A binder to the small subunit of bacterial NADH-dependent nitrite reductase faced a mixed chemical surface at this site: aliphatic and aromatic side chains lay among acids, bases and exposed backbone groups, spread over strands and loops.

Target sequence: MAWYKITEVESIPSMGSRIVKIGEIEIAIFKTKDGSIFAINNICPHKQGKLSEGLVHENVVTCPLHNWDVDLASGEALGNDSGCTNVYESKIEDGLVYLNFITK

Starting antibody Fv: VH: QVQLVQSGAEVKKPGASVKVSCKASGYTFTDNGFHWVRQAPGQGLEWMGYIEPERDDASYHQNFKDRVTMTRDTSISTAYMELSRLRSDDTAVYYCARDLIIDGVIIPGLIWGQGTTVTVSS VL: DIVMSQSPSSLSASVGDRVTITCKSSQSVLFSGVGKNALAWYQQKPGKSPKLLIYWASTRASGVPDRFSGSGSGTDFTLTISSLQPEDFATYYCQQDYSGVTFGQGTKLEIK

Structure prediction before any mutation:
Amino acid sequence: MAWYKITEVESIPSMGSRIVKIGEIEIAIFKTKDGSIFAINNICPHKQGKLSEGLVHENVVTCPLHNWDVDLASGEALGNDSGCTNVYESKIEDGLVYLNFITK
Amino acid sequence: QVQLVQSGAEVKKPGASVKVSCKASGYTFTDNGFHWVRQAPGQGLEWMGYIEPERDDASYHQNFKDRVTMTRDTSISTAYMELSRLRSDDTAVYYCARDLIIDGVIIPGLIWGQGTTVTVSS
Amino acid sequence: DIVMSQSPSSLSASVGDRVTITCKSSQSVLFSGVGKNALAWYQQKPGKSPKLLIYWASTRASGVPDRFSGSGSGTDFTLTISSLQPEDFATYYCQQDYSGVTFGQGTKLEIK
Repeated sequence: MAWYKITEVESIPSMGSRIVKIGEIEIAIFKTKDGSIFAINNICPHKQGKLSEGLVHENVVTCPLHNWDVDLASGEALGNDSGCTNVYESKIEDGLVYLNFITK
Repeated sequence: QVQLVQSGAEVKKPGASVKVSCKASGYTFTDNGFHWVRQAPGQGLEWMGYIEPERDDASYHQNFKDRVTMTRDTSISTAYMELSRLRSDDTAVYYCARDLIIDGVIIPGLIWGQGTTVTVSS
Repeated sequence: DIVMSQSPSSLSASVGDRVTITCKSSQSVLFSGVGKNALAWYQQKPGKSPKLLIYWASTRASGVPDRFSGSGSGTDFTLTISSLQPEDFATYYCQQDYSGVTFGQGTKLEIK
């Protein structure tokens, strides 16, 4: 099954996230103000930070440790920072969030 | 504790249909999908299909798509599998099984019911 | 369908032996996005339903003894029982869920 049922969209806080675990990997599923869903690796490109604990604004999350801004769609650090975290395909069907782990 | 309790053994004649039930308890029924898997005597495991209980929508393996219907009744936390136009080679133990999610942890494995023996003979 | 081929089909062993069962998939079952193989191992005793032993190829399920271990990646996987116990005589199945769900044909482990 390429697509895994994760949760109801309504269970993800607006401007917040929920965490899904796959072995040692944590994936943060963010919901932005317009209801869009983004799934990215929870580890900030700059080590030690958890993006799920950061501030979501527009389509960006700010890592709490060193204030790196990470674009939720691309997983890329913005501004003067460099690095990228994995982004996972997501879809919403009938109010349910699905993730695909086949591609990065 | 999670339990999947299946209906009792069935004896059928060729050409008949059988409907096996799988009652779930110990969790929220609609949180997880259900698989149906059968095992002929002395043989391995054969996946038949899958149903999402929040949607009355199922996906069937090609070998069964013309004869199998998978449904559920969310009011009694029960999934069903119906196999029609039975043949003697449909004699098997039929299992229901559900996906695992523990605290948002994805485990690619199944929890199985006790099985339902279906015997097809003339 | 992804074909799962187990070897051997049957095996006789004594209590205390180390045994190895292999499983080969017709294509990779690696989820590259998370670096995890969509492969599980089950134990089935006569008259009982399958019991999950290993998932993600190498992670033991809760309550499974340390003597069971899984290894491998991509297409080639191994279940090892390091010191057989009397309760380990059973049939073992591998399973992929990378694309659809398929099972290996099983390996019957019998007492010698």

All structures and interface outcomes were computed, not measured. Numbering is sequential along each chain. HC and LC mark the binder's heavy and light chains, and unlabelled residues are the target's. Each candidate was built on and compared with the incumbent, the best design up to that point.

The first candidate, LC Gly33Leu, replaced a glycine whose backbone hydrogen-bonded to Tyr88 and Phe101. It came out far behind in the prediction and was dropped. With no reliable placement on the target, there were no contacts to explain why.

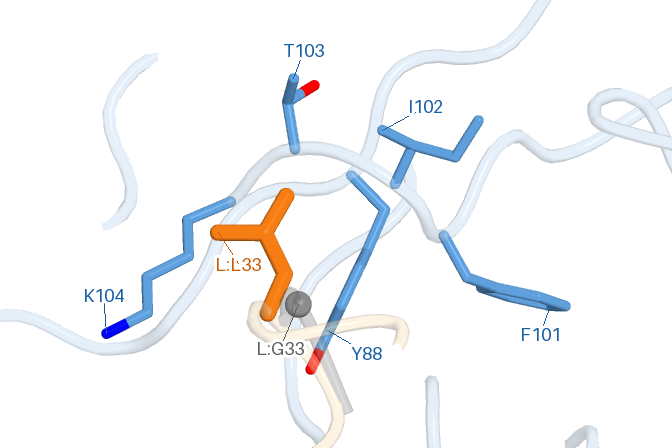
LC Gly33Leu is overlaid on the earlier pose near Tyr88 and Phe101, with the old residue gray, the new orange and the target blue. Only one of the repeated predictions is pictured each time, with dashes for its possible hydrogen bonds; the text goes by what most predictions agree on, which may be fewer bonds.

HC His35Gln, HC Asp99Tyr and LC Phe31Asn came together. Neither HC residue had touched the target consistently, while the phenylalanine lay against Tyr4, Phe101 and Ile102. The modelled interaction got much weaker, and the pose was uncertain. Losing the aromatic ring was a plausible cause, though not an isolated one.

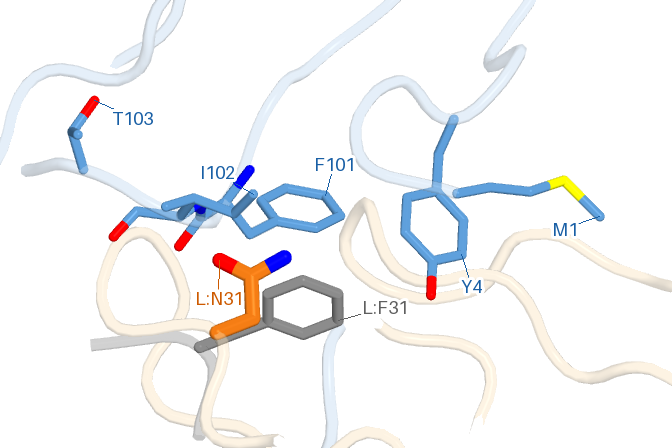
LC Phe31Asn is overlaid on the earlier pose beside Tyr4, Phe101 and Ile102.

HC Asp103Glu lengthened an acid that had no regular partner. Predicted binding stayed about level, so the aspartate remained. The glutamate touched and hydrogen-bonded to Thr7, perhaps gaining little over its interactions with water.

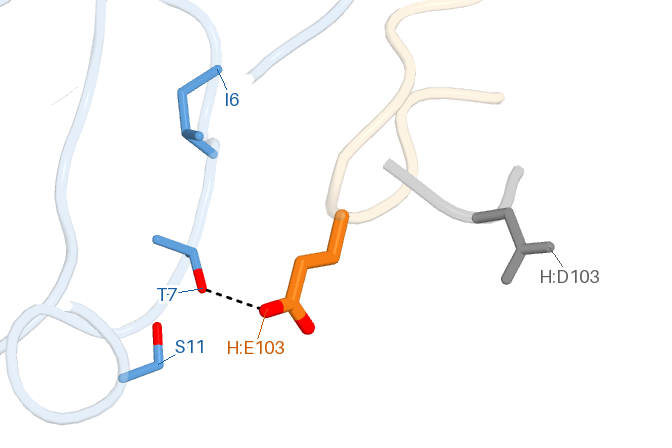
HC Asp103Glu appears near Thr7, with the old binder overlaid on the new pose.

The next candidate combined HC Arg55Asn, HC Ile101Pro and LC Ser32Gly. The arginine had formed salt bridges with Glu93 and Asp94, the isoleucine had grazed Lys5, and the serine had hydrogen-bonded to the Ile102 backbone. By the model, it was less likely to bind, and its placement was doubtful. Lost charge pairing or altered loop shapes could have been responsible.

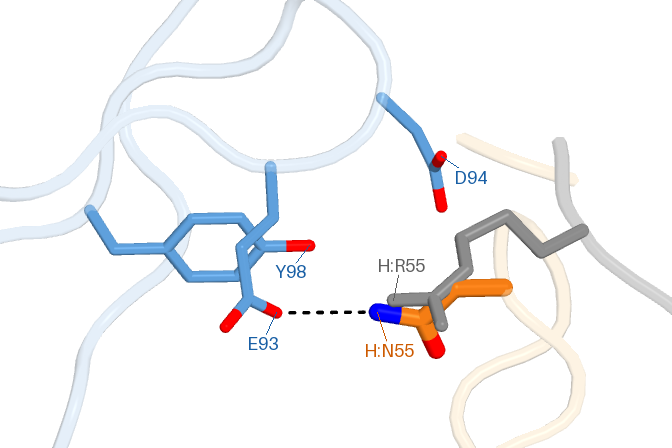
HC Arg55Asn is shown with Glu93, Asp94 and Tyr98.

LC Lys36Gln neutralized the salt-bridge partner of Glu24. The prediction hardly moved, and the lysine stayed. Glutamine rested against Ile22 instead, suggesting that the charge pair was replaceable.

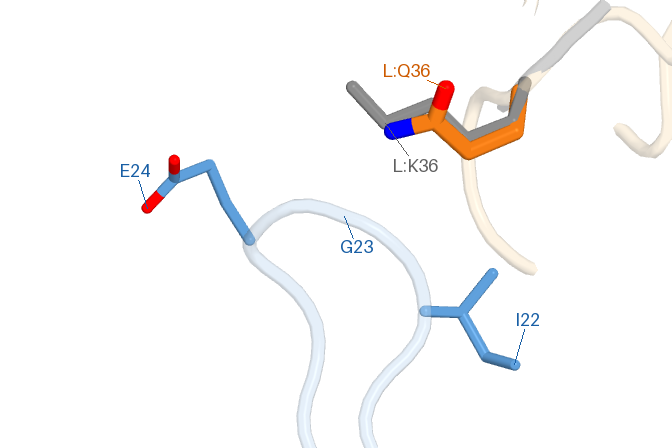
LC Lys36Gln is shown with Ile22, Gly23 and Glu24.

LC Asp97Glu extended a CDR-L3 residue that hydrogen-bonded to Tyr4 and, backbone to backbone, to Met1. The mutation was predicted to strengthen binding, and this candidate became the incumbent. Glutamate kept only the Tyr4 bond. Elsewhere, HC Arg55 reached Leu96 and Tyr98 and LC Gly33 bonded to Asn86, while HC Asp31 released Lys5. The benefit may therefore have come from a small resettling of the whole interface.

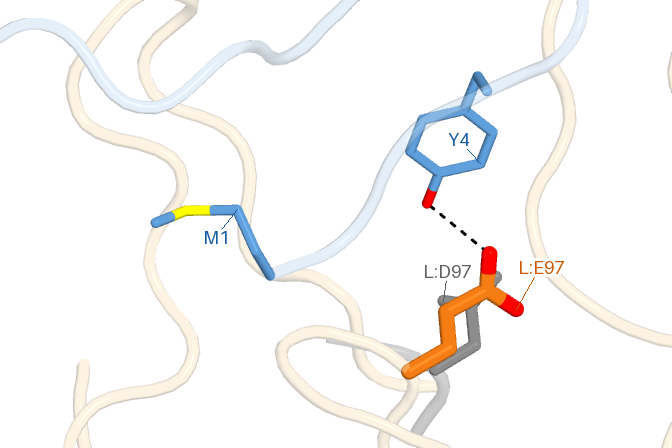
LC Asp97Glu is shown with Met1 and Tyr4.

On this background, LC Lys36Gln again removed the charge facing Glu24. It finished about even in the prediction and was not kept. Glutamine now touched Gly23, and small gains and losses elsewhere may have cancelled.

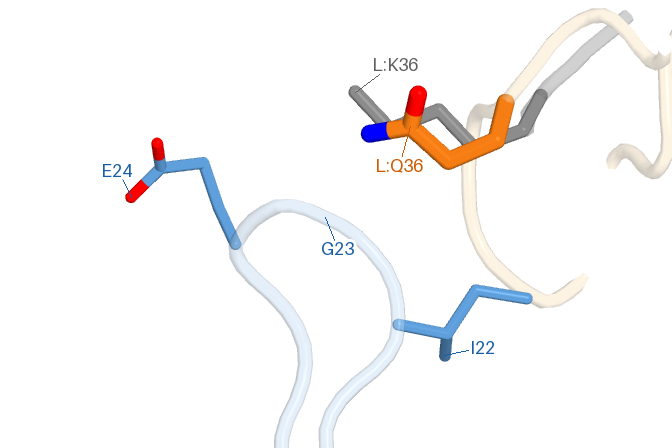
LC Lys36Gln appears beside Ile22, Gly23 and Glu24.

HC Phe29Ser changed a CDR-H1 residue with no persistent target contact. The candidate was far less likely to bind, by the model, and had no dependable pose. A phenylalanine here commonly supports the loop from within, so serine may have loosened it.

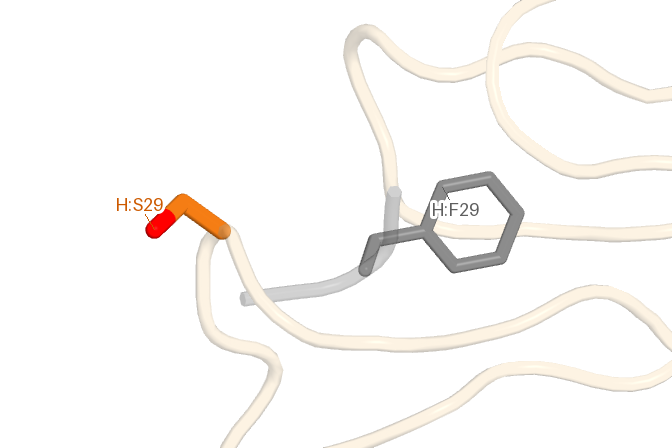
HC Phe29Ser is overlaid on the earlier pose, with no target residue near enough to draw.

LC Ser99Asn altered a residue that only brushed Met1. The modelled interaction was essentially unchanged, and the incumbent stood. Asparagine made the same glancing contact, probably too marginal to matter.

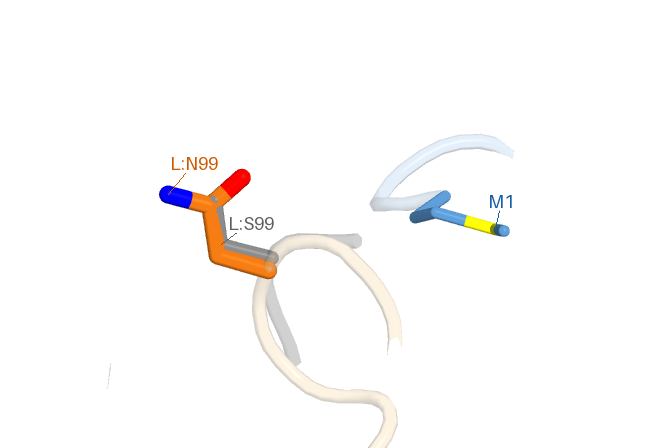
LC Ser99Asn is shown with Met1.

HC Glu52Pro replaced an acid that lay against Lys5 and paired with its charge. Predicted binding weakened sharply, leaving no trustworthy pose. Proline could not form that salt bridge and may also have distorted CDR-H2.

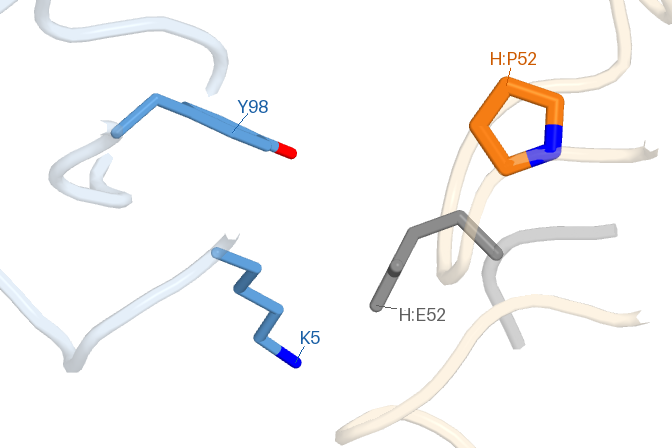
HC Glu52Pro is shown with Lys5 and Tyr98.

HC Arg55His, HC Gly104Ile and HC Ile106Met followed together. The arginine had engaged Glu93, Asp94, Leu96 and Tyr98. The other two had made backbone hydrogen bonds with Lys21, with the isoleucine nestled among Tyr4, Ile6, Val20, Ile22 and Phe101. This candidate fell far behind in the prediction and could not be placed reliably. Crowding at the strand, poorer hydrophobic fit or lost salt bridges could each have contributed.

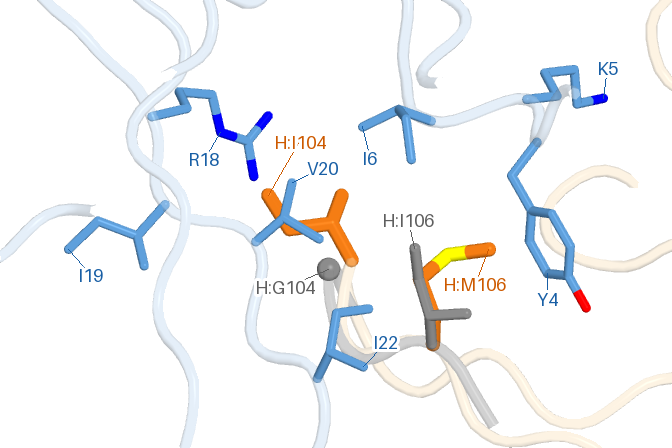
HC Ile106Met and HC Gly104Ile are shown with Tyr4, Ile6, Val20 and Ile22.

LC Val34Leu enlarged a side chain seated against Ile22, Tyr88 and Phe101. The modelled interaction became far weaker, with an unresolved pose. Since both residues are hydrophobic, size or branching was the likely problem.

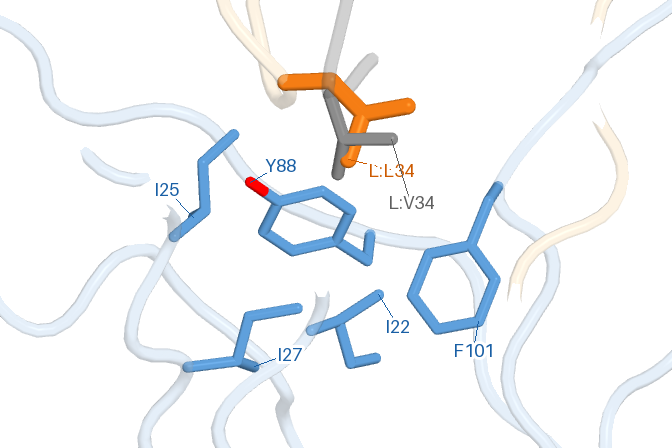
LC Val34Leu is shown among Ile22, Tyr88 and Phe101.

Another candidate joined HC Val105Thr, LC Gly33Leu and LC Gly100Asp. The valine had skimmed Lys21, the LC Gly33 backbone had bonded to Asn86, Tyr88 and Phe101, and LC Gly100 had lacked a stable contact. It came out ahead in the prediction, and all three mutations were carried forward. Leucine kept the Asn86 bond and leaned on Tyr88 and Thr103, while the other new residues made little or no contact. HC Asp103 gained a salt bridge to Arg18, and HC Arg55 lost its bridge to Asp94. Because the same leucine had fared badly alone, its effect apparently depended on its companions, on LC Glu97, or on both.

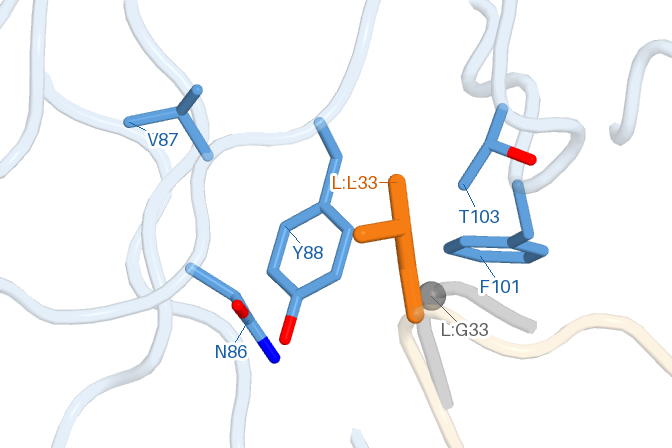
LC Gly33Leu is shown with Asn86, Tyr88 and Thr103.

LC Ser32Gly, LC Leu33Ile and LC Lys36Phe reworked CDR-L1, where serine grazed Thr103, leucine met Asn86, Tyr88 and Thr103, and lysine paired with Glu24. Together they were predicted to weaken binding greatly, and no clear pose emerged. Glutamine had already replaced that lysine harmlessly, so added bulk or changed loop geometry seemed likelier than lost charge.

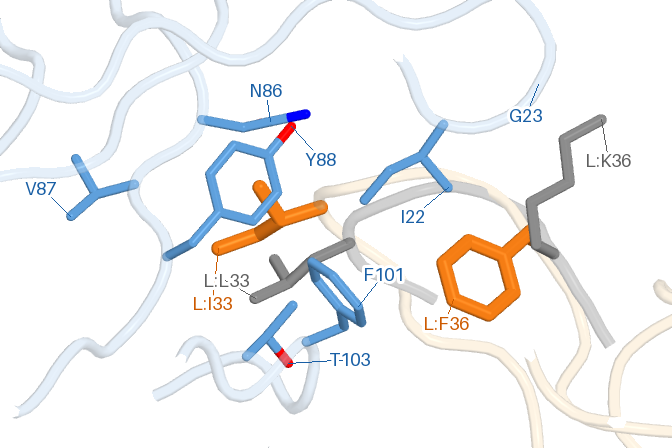
LC Leu33Ile and LC Lys36Phe are shown with Ile22, Tyr88 and Thr103.

LC Phe31Leu removed the ring lying against Ala2, Tyr4, Phe101 and Ile102. By the model, binding became much less likely. The pose was unreliable, but leucine probably could not reproduce the ring's broad, flat contact.

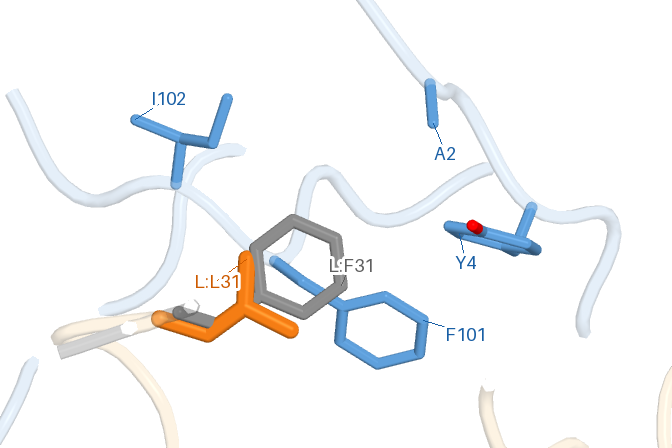
LC Phe31Leu is shown with Ala2, Tyr4, Phe101 and Ile102.

LC Tyr98Trp enlarged an aromatic residue resting on Ile102. The prediction put it far behind, without a convincing placement. The wider indole may not have fitted.

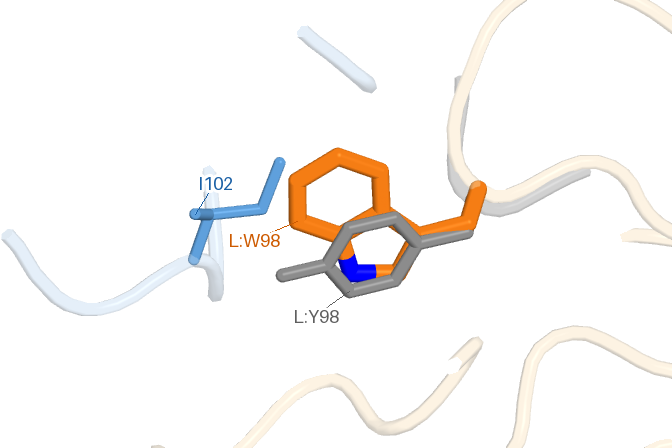
LC Tyr98Trp is overlaid on the earlier pose beside Ile102.

LC Phe31Tyr added a hydroxyl to the ring that contacted Ala2, Tyr4, Phe101 and Ile102. The modelled interaction got much stronger, making this the incumbent. Tyrosine stayed against Tyr4 and Phe101 and hydrogen-bonded to Tyr4 and the Met1 backbone. LC Glu97 also bonded to that backbone, and HC Arg55 recovered its Asp94 bridge and Leu96 contact. Unlike leucine or asparagine, tyrosine seemingly preserved aromatic packing while adding polar anchoring.

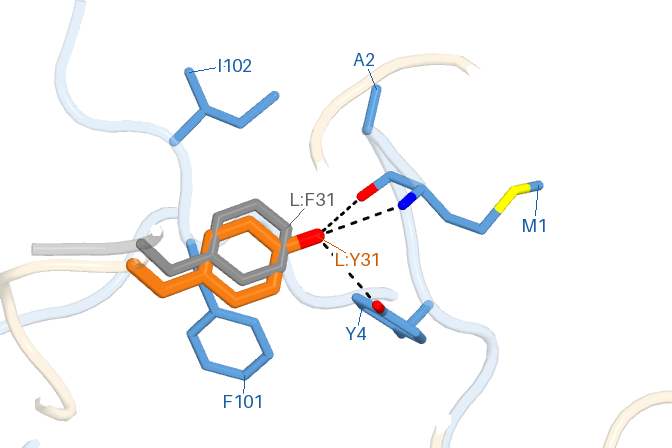
LC Phe31Tyr is shown with Met1, Tyr4 and Phe101.

HC Glu54Tyr, HC Thr105Asp and LC Trp56Ser were combined. The glutamate had paired with Lys5 and touched Leu96, close to the like charge of Glu8; the threonine had brushed Lys21, and the tryptophan had covered Ile22. Predicted binding was much weaker, with no secure pose. Losing the salt bridge or the tryptophan's surface may have outweighed any relief of repulsion.

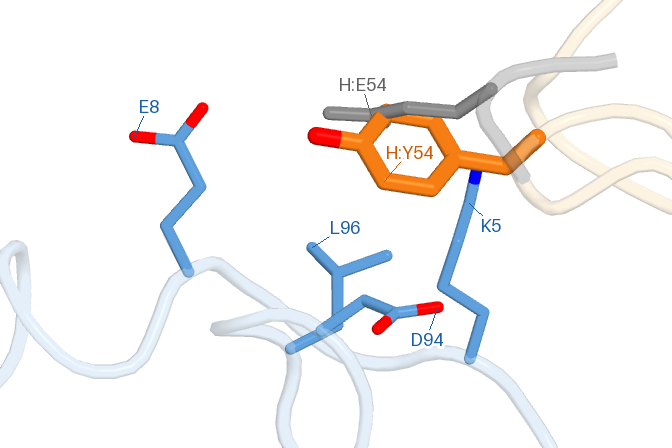
HC Glu54Tyr is shown with Lys5, Glu8 and Leu96.

The best design overall carried HC Val105Thr, LC Phe31Tyr, LC Gly33Leu, LC Asp97Glu and LC Gly100Asp, and it finished far ahead of the start in the prediction.

Final sequence: VH: QVQLVQSGAEVKKPGASVKVSCKASGYTFTDNGFHWVRQAPGQGLEWMGYIEPERDDASYHQNFKDRVTMTRDTSISTAYMELSRLRSDDTAVYYCARDLIIDGTIIPGLIWGQGTTVTVSS VL: DIVMSQSPSSLSASVGDRVTITCKSSQSVLYSLVGKNALAWYQQKPGKSPKLLIYWASTRASGVPDRFSGSGSGTDFTLTISSLQPEDFATYYCQQEYSDVTFGQGTKLEIK

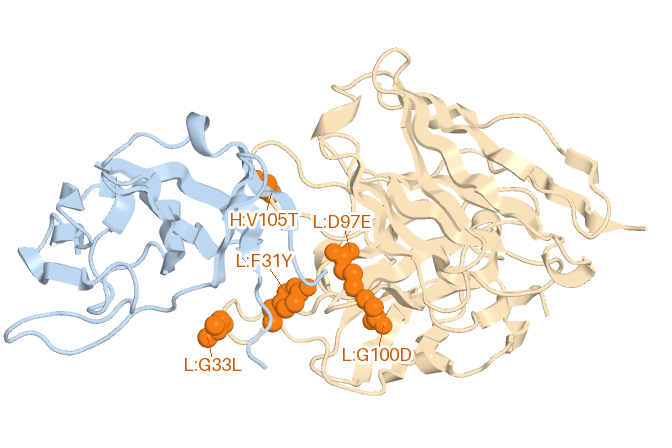
The whole final complex shows the target in pale blue, the binder in pale orange and the side chains changed from the start as orange spheres.

The predictions favored a closely fitted hydrophobic center with polar anchors around it. HC Ile106 and LC Val34 met the patch around Ile22 and Phe101, flanked by LC Trp56 and LC Tyr98, while HC Gly104 and HC Ile106 paired with the Lys21 backbone. The clearest individual preferences were tyrosine at LC 31, offering both a ring and a hydroxyl, and glutamate at LC 97. The favored CDR-H2 kept acids at HC 52 and HC 54 near Tyr98 and Lys5, and HC Arg55 opposite Glu93 and Asp94. LC Leu33 was favored only alongside the other mutations.

The model tolerated conservative changes at HC 103 and LC 99, and glutamine at LC 36, without rewarding them. It argued against enlarging LC Val34 or LC Tyr98, putting proline at HC 52, and stripping the aromatic ring from LC 31 or HC 29.